Scientist: How does a binder grip loops that mix small hydrophobic patches with exposed charges? That is the problem on this DDE-type integrase/transposase/recombinase.

The target is: MRSHYRRPDPADRLEHVAGDVVQCDLWFPAAKIPTGLREQVAVFPVLVMVAAHSRFITAVMLPSRTTADLLTGMWLLLSQQLGAVPRRLLWDNEAGIGRRGHLAAGLAQFCGTLATRLVQARPFDPETKGVVERANDYLETSFLPGRTFTSGQDFSGQLQHWLTRANQRTVRSLNARPVDLLPVDQAAMLALPPVAPVTGWDVSTRLPRDYYVRLDGNDYSVEPAVKSKAGSAD

The starting 78-residue minibinder is: MTKEDFIEEVVEILRRFPDYFGAKEIRAWEALMEDLAEKYDLSEIVDIVSEAFRNYYDFDDDEGKEILRLLEELFRSF

Predicted starting complex, target first:
Amino acid sequence: MRSHYRRPDPADRLEHVAGDVVQCDLWFPAAKIPTGLREQVAVFPVLVMVAAHSRFITAVMLPSRTTADLLTGMWLLLSQQLGAVPRRLLWDNEAGIGRRGHLAAGLAQFCGTLATRLVQARPFDPETKGVVERANDYLETSFLPGRTFTSGQDFSGQLQHWLTRANQRTVRSLNARPVDLLPVDQAAMLALPPVAPVTGWDVSTRLPRDYYVRLDGNDYSVEPAVKSKAGSAD
Amino acid sequence: MTKEDFIEEVVEILRRFPDYFGAKEIRAWEALMEDLAEKYDLSEIVDIVSEAFRNYYDFDDDEGKEILRLLEELFRSF
Repeated sequence: MRSHYRRPDPADRLEHVAGDVVQCDLWFPAAKIPTGLREQVAVFPVLVMVAAHSRFITAVMLPSRTTADLLTGMWLLLSQQLGAVPRRLLWDNEAGIGRRGHLAAGLAQFCGTLATRLVQARPFDPETKGVVERANDYLETSFLPGRTFTSGQDFSGQLQHWLTRANQRTVRSLNARPVDLLPVDQAAMLALPPVAPVTGWDVSTRLPRDYYVRLDGNDYSVEPAVKSKAGSAD
Repeated sequence: MTKEDFIEEVVEILRRFPDYFGAKEIRAWEALMEDLAEKYDLSEIVDIVSEAFRNYYDFDDDEGKEILRLLEELFRSF
């Protein structure tokens, strides 16, 4: 029997082309986030989008994981934090994006307006989500411990401050800071469209955004009114 | 029926659909319901949780409709 045992090359798999892919995932922080008259009334997803080449991390807390809120969140992060559109948006198995090879309603139009492709990784797909998985682990182990939150606005403010610092850290494998590589990513990406993509139908008008801040100028507002009880989901 | 029974039955339904609900998400729901259980009575918890599921998930395929049916049946039993 041959006794030679060779290790796989450990490093070469993870080269990411500038502008090619943004890896997307949802993170569900196990944190108490008060929403006005009651404590937390739902599990609030955090959309995490990472430019794979630069490792630049963007994230935003959403009021839900419905398709319309996912579209709104992706547009916010692309337009206000990344400043450009990657060639591909990579998702894992997420129902609000699509199932079994079929995109959720509105996704095709959204991607068409952005001139991007949405790809869902499958168990037999060699595509990897390692970059966004490491970002979620980083949020869980370095942002969340020791923090308390007084509102959704407070959570979002603390998150954005932490992300600014996280993007200024040197990533050893890149020997660079994500914030310094982002312009290289942006230059290889697609330009933002001249008009915002359609992000929702009834969802964007069913709530006055009283659970979350408005995304204009990074301001968020939470309205603790009784009308915010879940009866507005018609 | 107890608040703990309700929480356990919700979690058991979610676990049956791993394509819809990941382990970290299920743990977050469990923690939320446990926190609610410290502050609200059972009928209030059932109302809060049922509205959250209806507001935050699109259940429009055959499997999604089954999830909604199971959850609605559970909520009515409490």

Colleague: All structures and binding effects here are computed, not measured.

Scientist: Which binds more tightly, the start or a candidate with Y20->W, Y40->Q, D47->Y and D58->T?

Colleague: The start, by prediction, so it remains the incumbent, our best so far. Its loop residues Y20, Y40 and D58 rest against target A95 and R99, R38, and T66 respectively; D47 has no steady partner. The candidate cannot be placed reliably, leaving the cause open.

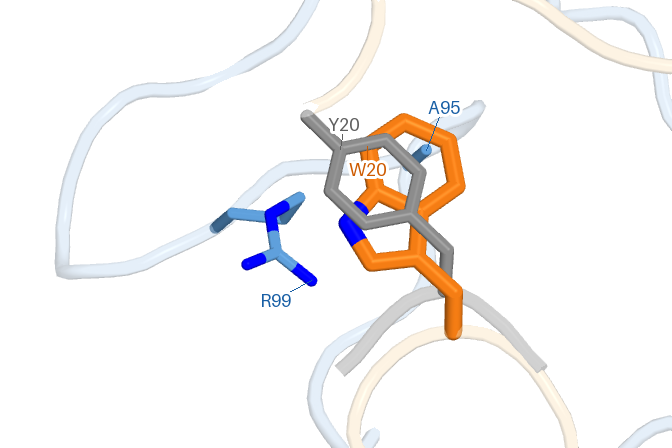
Y20->W beside target A95 and R99, with the old side chain gray, the new orange and target residues blue. These views use one predicted model apiece and draw its polar contacts as dashes; some don't hold up in repeat predictions, and the text doesn't count them.

Scientist: Describe how E25->A binds.

Colleague: More weakly than the incumbent, in the model. E25, on helix 2, touches target F28 and forms a salt bridge with R65. The new pose is uncertain, but alanine cannot supply that charge.

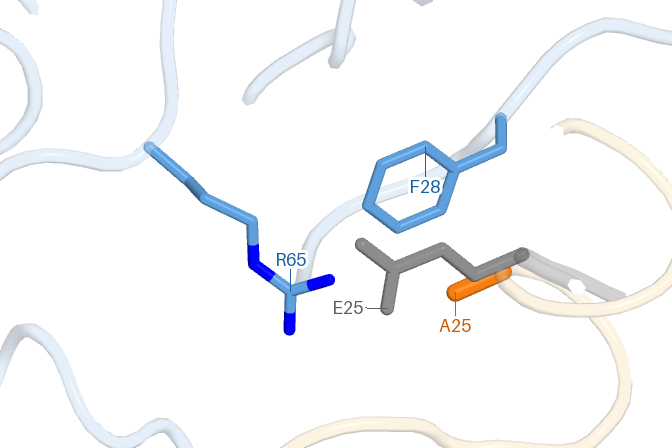
E25->A beside target F28 and R65.

Scientist: Would you expect E25->M with Y56->F to loosen the hold?

Colleague: Yes, the predicted hold loosens, with no dependable pose. Methionine cannot form the salt bridge either, but helix 3's Y56, against target A42, P63 and S64, also loses its hydroxyl.

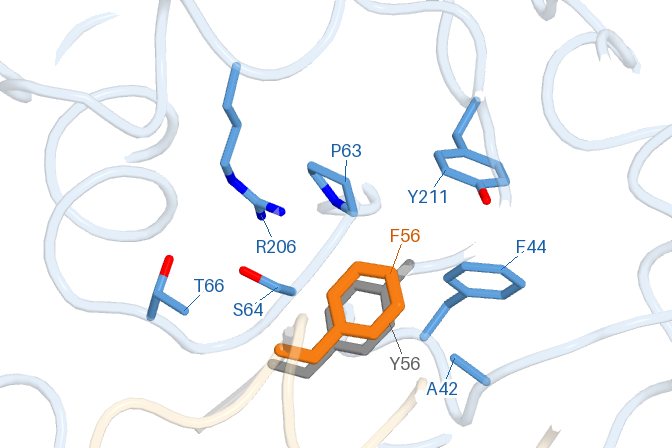
Y56->F overlaid on the earlier pose, near target A42, P63 and S64.

Scientist: How do E25->I, I48->W, N55->F and D61->Y affect recognition?

Colleague: Predicted recognition suffers greatly. The new contacts are unresolved, but removing the acids paired with target R65 and R99 may contribute, as may added bulk beside R38 and S64.

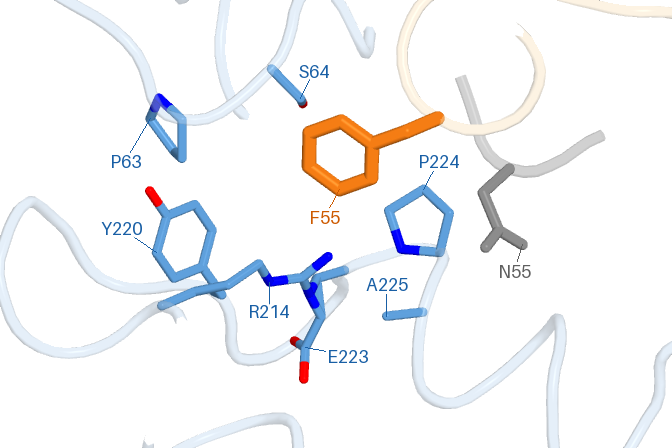
N55->F with target residues including P63 and S64.

Scientist: Is K24->W with E51->K going to bind worse?

Colleague: No, far better by prediction, and it becomes the incumbent. On helix 2, position 24 trades a salt bridge with target D137 for contact with target W27 and N136. Binder R27 gains target A30, while L32 loses V43. Position 51 has no steady contact either way, so the broad indole ring is the likelier cause, though it is not isolated.

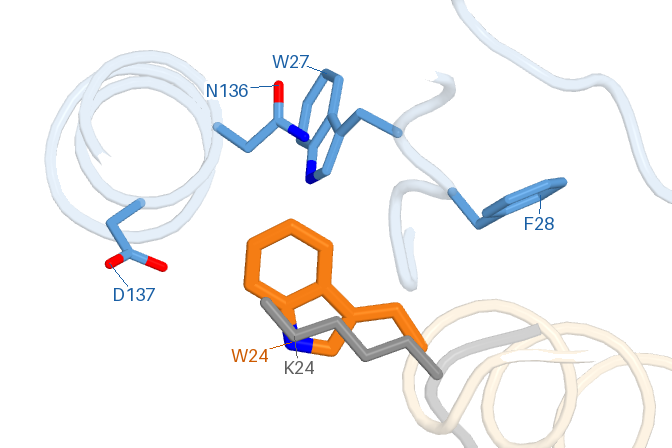
K24->W beside target W27, F28, N136 and D137.

Scientist: Which binds more tightly, L32->V with L36->M or the incumbent?

Colleague: The incumbent, by a wide computed margin. On helix 2, L32 lies along target Q40, V41 and A42, while L36 grazes Q40. Valine may fall short of that strip, though no reliable pose confirms this.

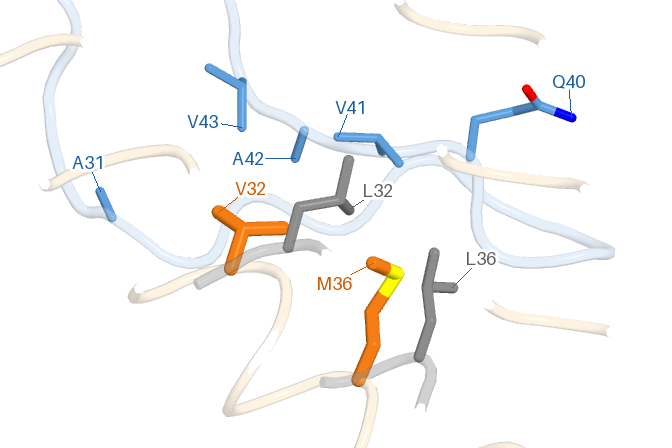
L32->V and L36->M beside target Q40 through V43.

Scientist: Describe how Y20->W binds on its own.

Colleague: Far more weakly, the model says. Tryptophan keeps the backbone hydrogen bond to target R65 and contact with A95, but leans on R99 instead of hydrogen bonding to it. Binder R27 also loses target A30, so the larger ring may shift the fit.

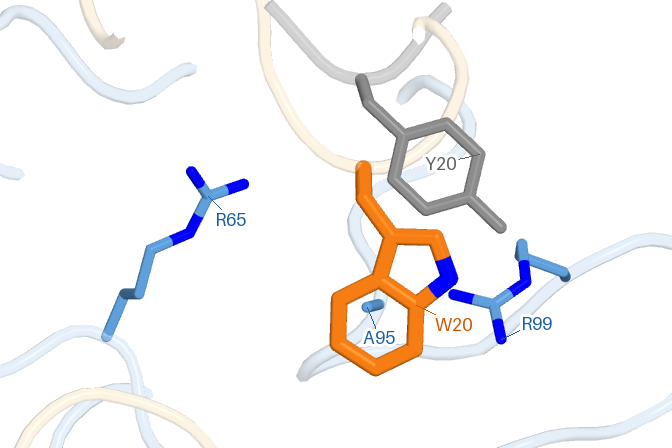
Y20->W beside target R65, A95 and R99.

Scientist: Would Y20->F, D35->Y, Y40->F and Y56->M loosen the hold?

Colleague: No, the predicted hold tightens, and all four carry forward. F20 lies against target R65 and A95 without the R99 hydrogen bond, suggesting that tryptophan's trouble is size. Y35 replaces a salt bridge to target K32 with packing against K32 and V41, plus a hydrogen bond to E39's backbone. F40 covers target R38, E39 and Q40, where tyrosine only brushes E39. M56 exchanges target V43 for P45 and S64, keeping R65. Broader packing plausibly helps, but no edit earns the credit alone.

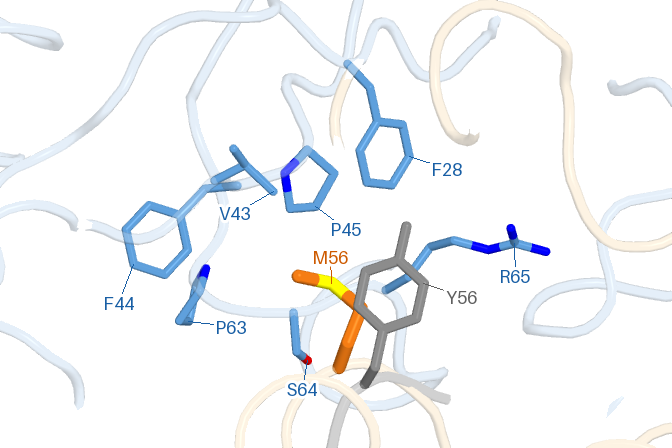
Y56->M beside target V43, P45, S64 and R65.

Scientist: What do F40->L, I48->Q, N55->E and D61->A do to recognition?

Colleague: It falls sharply in the model, and placement is uncertain. Losing the ring along target R38 to Q40, the isoleucine against Q40 or the acid facing R99 could each matter.

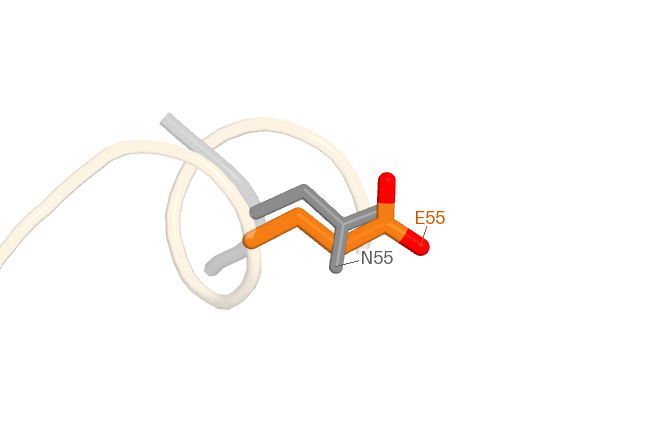
N55->E overlaid on the earlier pose, with no target residue close enough to draw.

Scientist: Is N55->R going to bind worse?

Colleague: No, it is predicted to bind better and joins the incumbent. On helix 3, asparagine only skims target S64 and T66, whereas arginine hydrogen bonds to the backbone of V43 and P63. Its length probably brings its donors within reach of exposed carbonyls. Binder R27 and W29 also regain target A30 and V43.

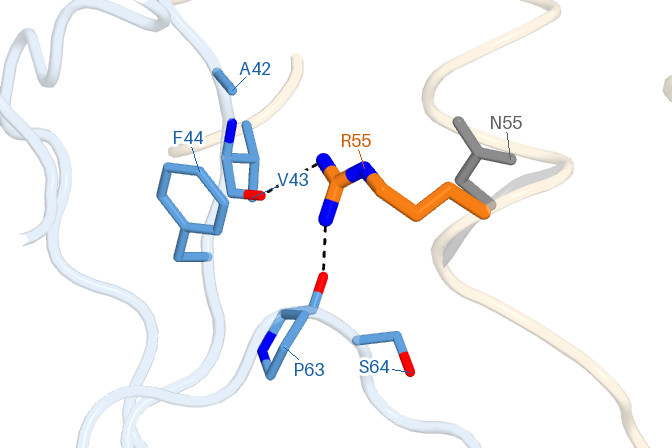
N55->R beside target V43, P63 and S64.

Scientist: Compare E25->D, Y35->W, R55->E and D61->H with the incumbent: which binds more tightly?

Colleague: The prediction strongly favors the incumbent and leaves this candidate's pose unsettled. Glutamate cannot donate R55's hydrogen bonds, and the other edits alter the partners of target R65, K32 and R99, so several causes are possible.

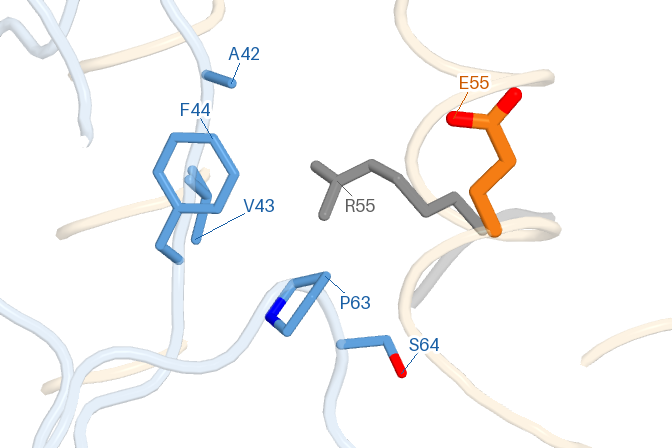
R55->E overlaid on the earlier pose, near target V43 and P63.

Scientist: Describe how E63->K binds.

Colleague: Far more weakly, by prediction. E63, on helix 4, forms salt bridges with target R99 and R100. No trustworthy pose emerges, but lysine would presumably turn that attraction into repulsion.

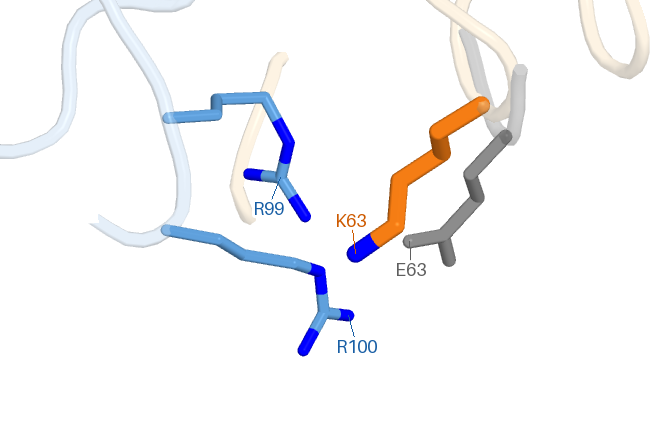
E63->K overlaid on the earlier pose, near target R99 and R100.

Scientist: Would you expect R27->G with M56->L to loosen the hold?

Colleague: Yes, I expect a large loss. R27 bonds to target F28's backbone, touches A30 and pairs with E140; M56 nestles among F28, V43, P45, S64 and R65. Glycine removes a side chain and can weaken a helix, while branched leucine may fit poorly. The new geometry is unresolved.

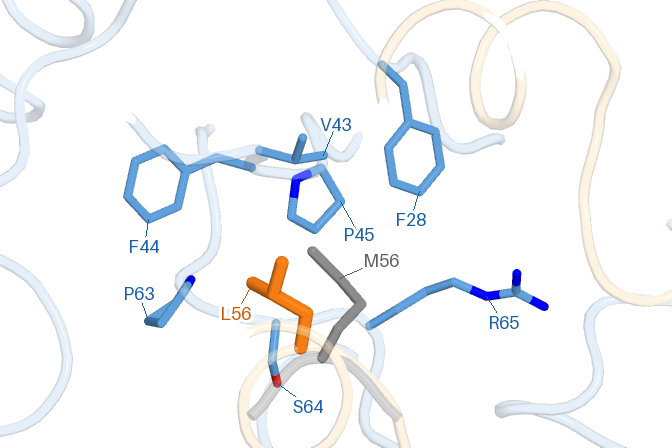
M56->L overlaid on the earlier pose, near target F28, V43, P45 and R65.

Scientist: Help me understand recognition with Y35->R, E44->Y, R55->M and D60->P.

Colleague: Modelled recognition suffers badly, without a clear pose. Arginine would face the like-charged target K32, tyrosine forfeits E44's salt bridge with target R38, and methionine lacks R55's donors. Proline might also strain the binder's loop.

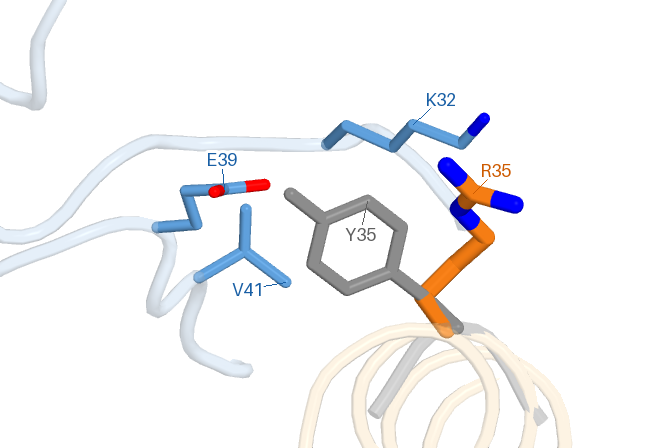
Y35->R overlaid on the earlier pose, near target K32, E39 and V41.

Scientist: Will D19->N, F20->W, Y57->E and D61->R bind worse?

Colleague: Yes, far worse in the model, which cannot place it firmly. These loop edits bring back tryptophan at 20, remove a ring from beside target R65 and reverse the charge facing R99; any might hurt.

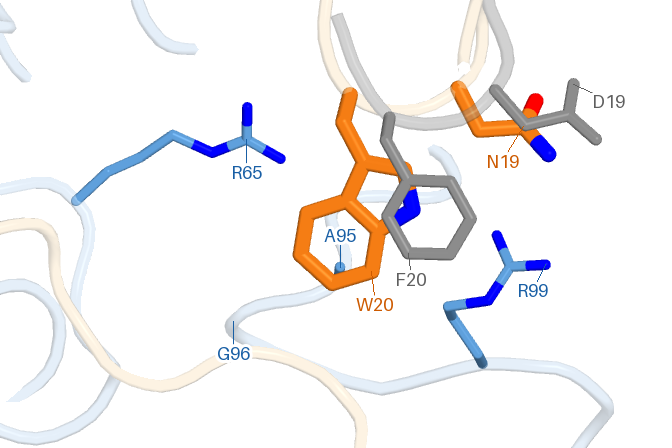
F20->W and D19->N overlaid on the earlier pose, near target R65, A95 and R99.

Scientist: Which binds more tightly, the incumbent or F20->H, E25->W, W29->F and F59->W?

Colleague: The incumbent, by far, as computed. The candidate drops the acid paired with target R65 and reshapes rings against A95 and V43. With its pose in doubt, the contacts cannot apportion blame.

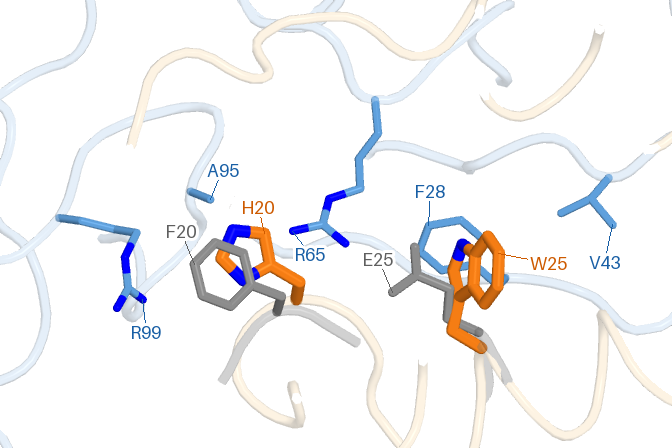
E25->W and F20->H overlaid on the earlier pose, near target F28, R65 and A95.

Scientist: Describe binding with W29->M, L32->E, I45->F and E63->Y.

Colleague: It is predicted to be much weaker, with no settled pose. Likely costs are a charge against hydrophobic target V41 to V43 and lost salt bridges to R99 and R100. Binder I45 has no steady target contact.

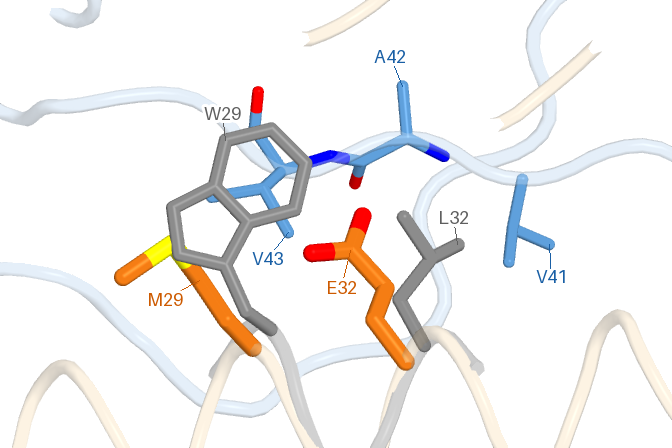
L32->E and W29->M overlaid on the earlier pose, near target V41, A42 and V43.

Scientist: Which design comes out best?

Colleague: The one carrying Y20->F, K24->W, D35->Y, Y40->F, E51->K, N55->R and Y56->M. It is predicted to bind far better than the start, with a confidently modelled interface.

Its sequence is: MTKEDFIEEVVEILRRFPDFFGAWEIRAWEALMEYLAEKFDLSEIVDIVSKAFRRMYDFDDDEGKEILRLLEELFRSF

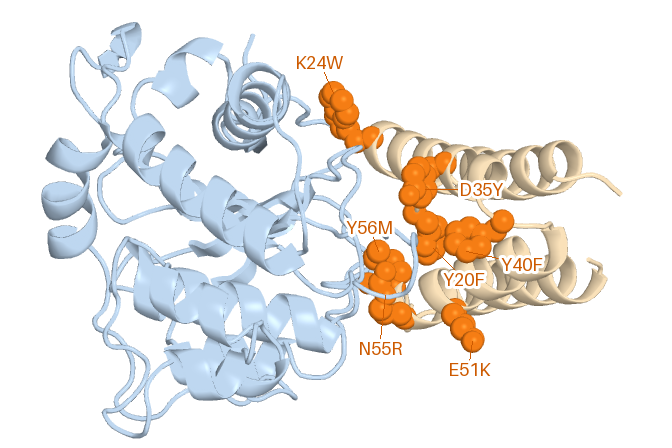
The final complex, with the target pale blue, the binder pale orange and side chains differing from the start as orange spheres.

Scientist: So what does this target want from a binder?

Colleague: The predictions favor hydrophobic packing bordered by matched charges. Binder W29, L32 and flexible M56 cover the patch around target V43, with aromatics at 20, 24, 35 and 40 around them, although these preferences come mostly from grouped edits. Single edits support a long hydrogen-bond donor at 55, glutamate at 25 for target R65, and an acid at 63 for target R99 and R100. Binder R27 and D61 add salt bridges whose separate worth is untested. The predictions disfavor tryptophan at 20, stripping or reversing those acids and, less certainly, shortening or charging position 32.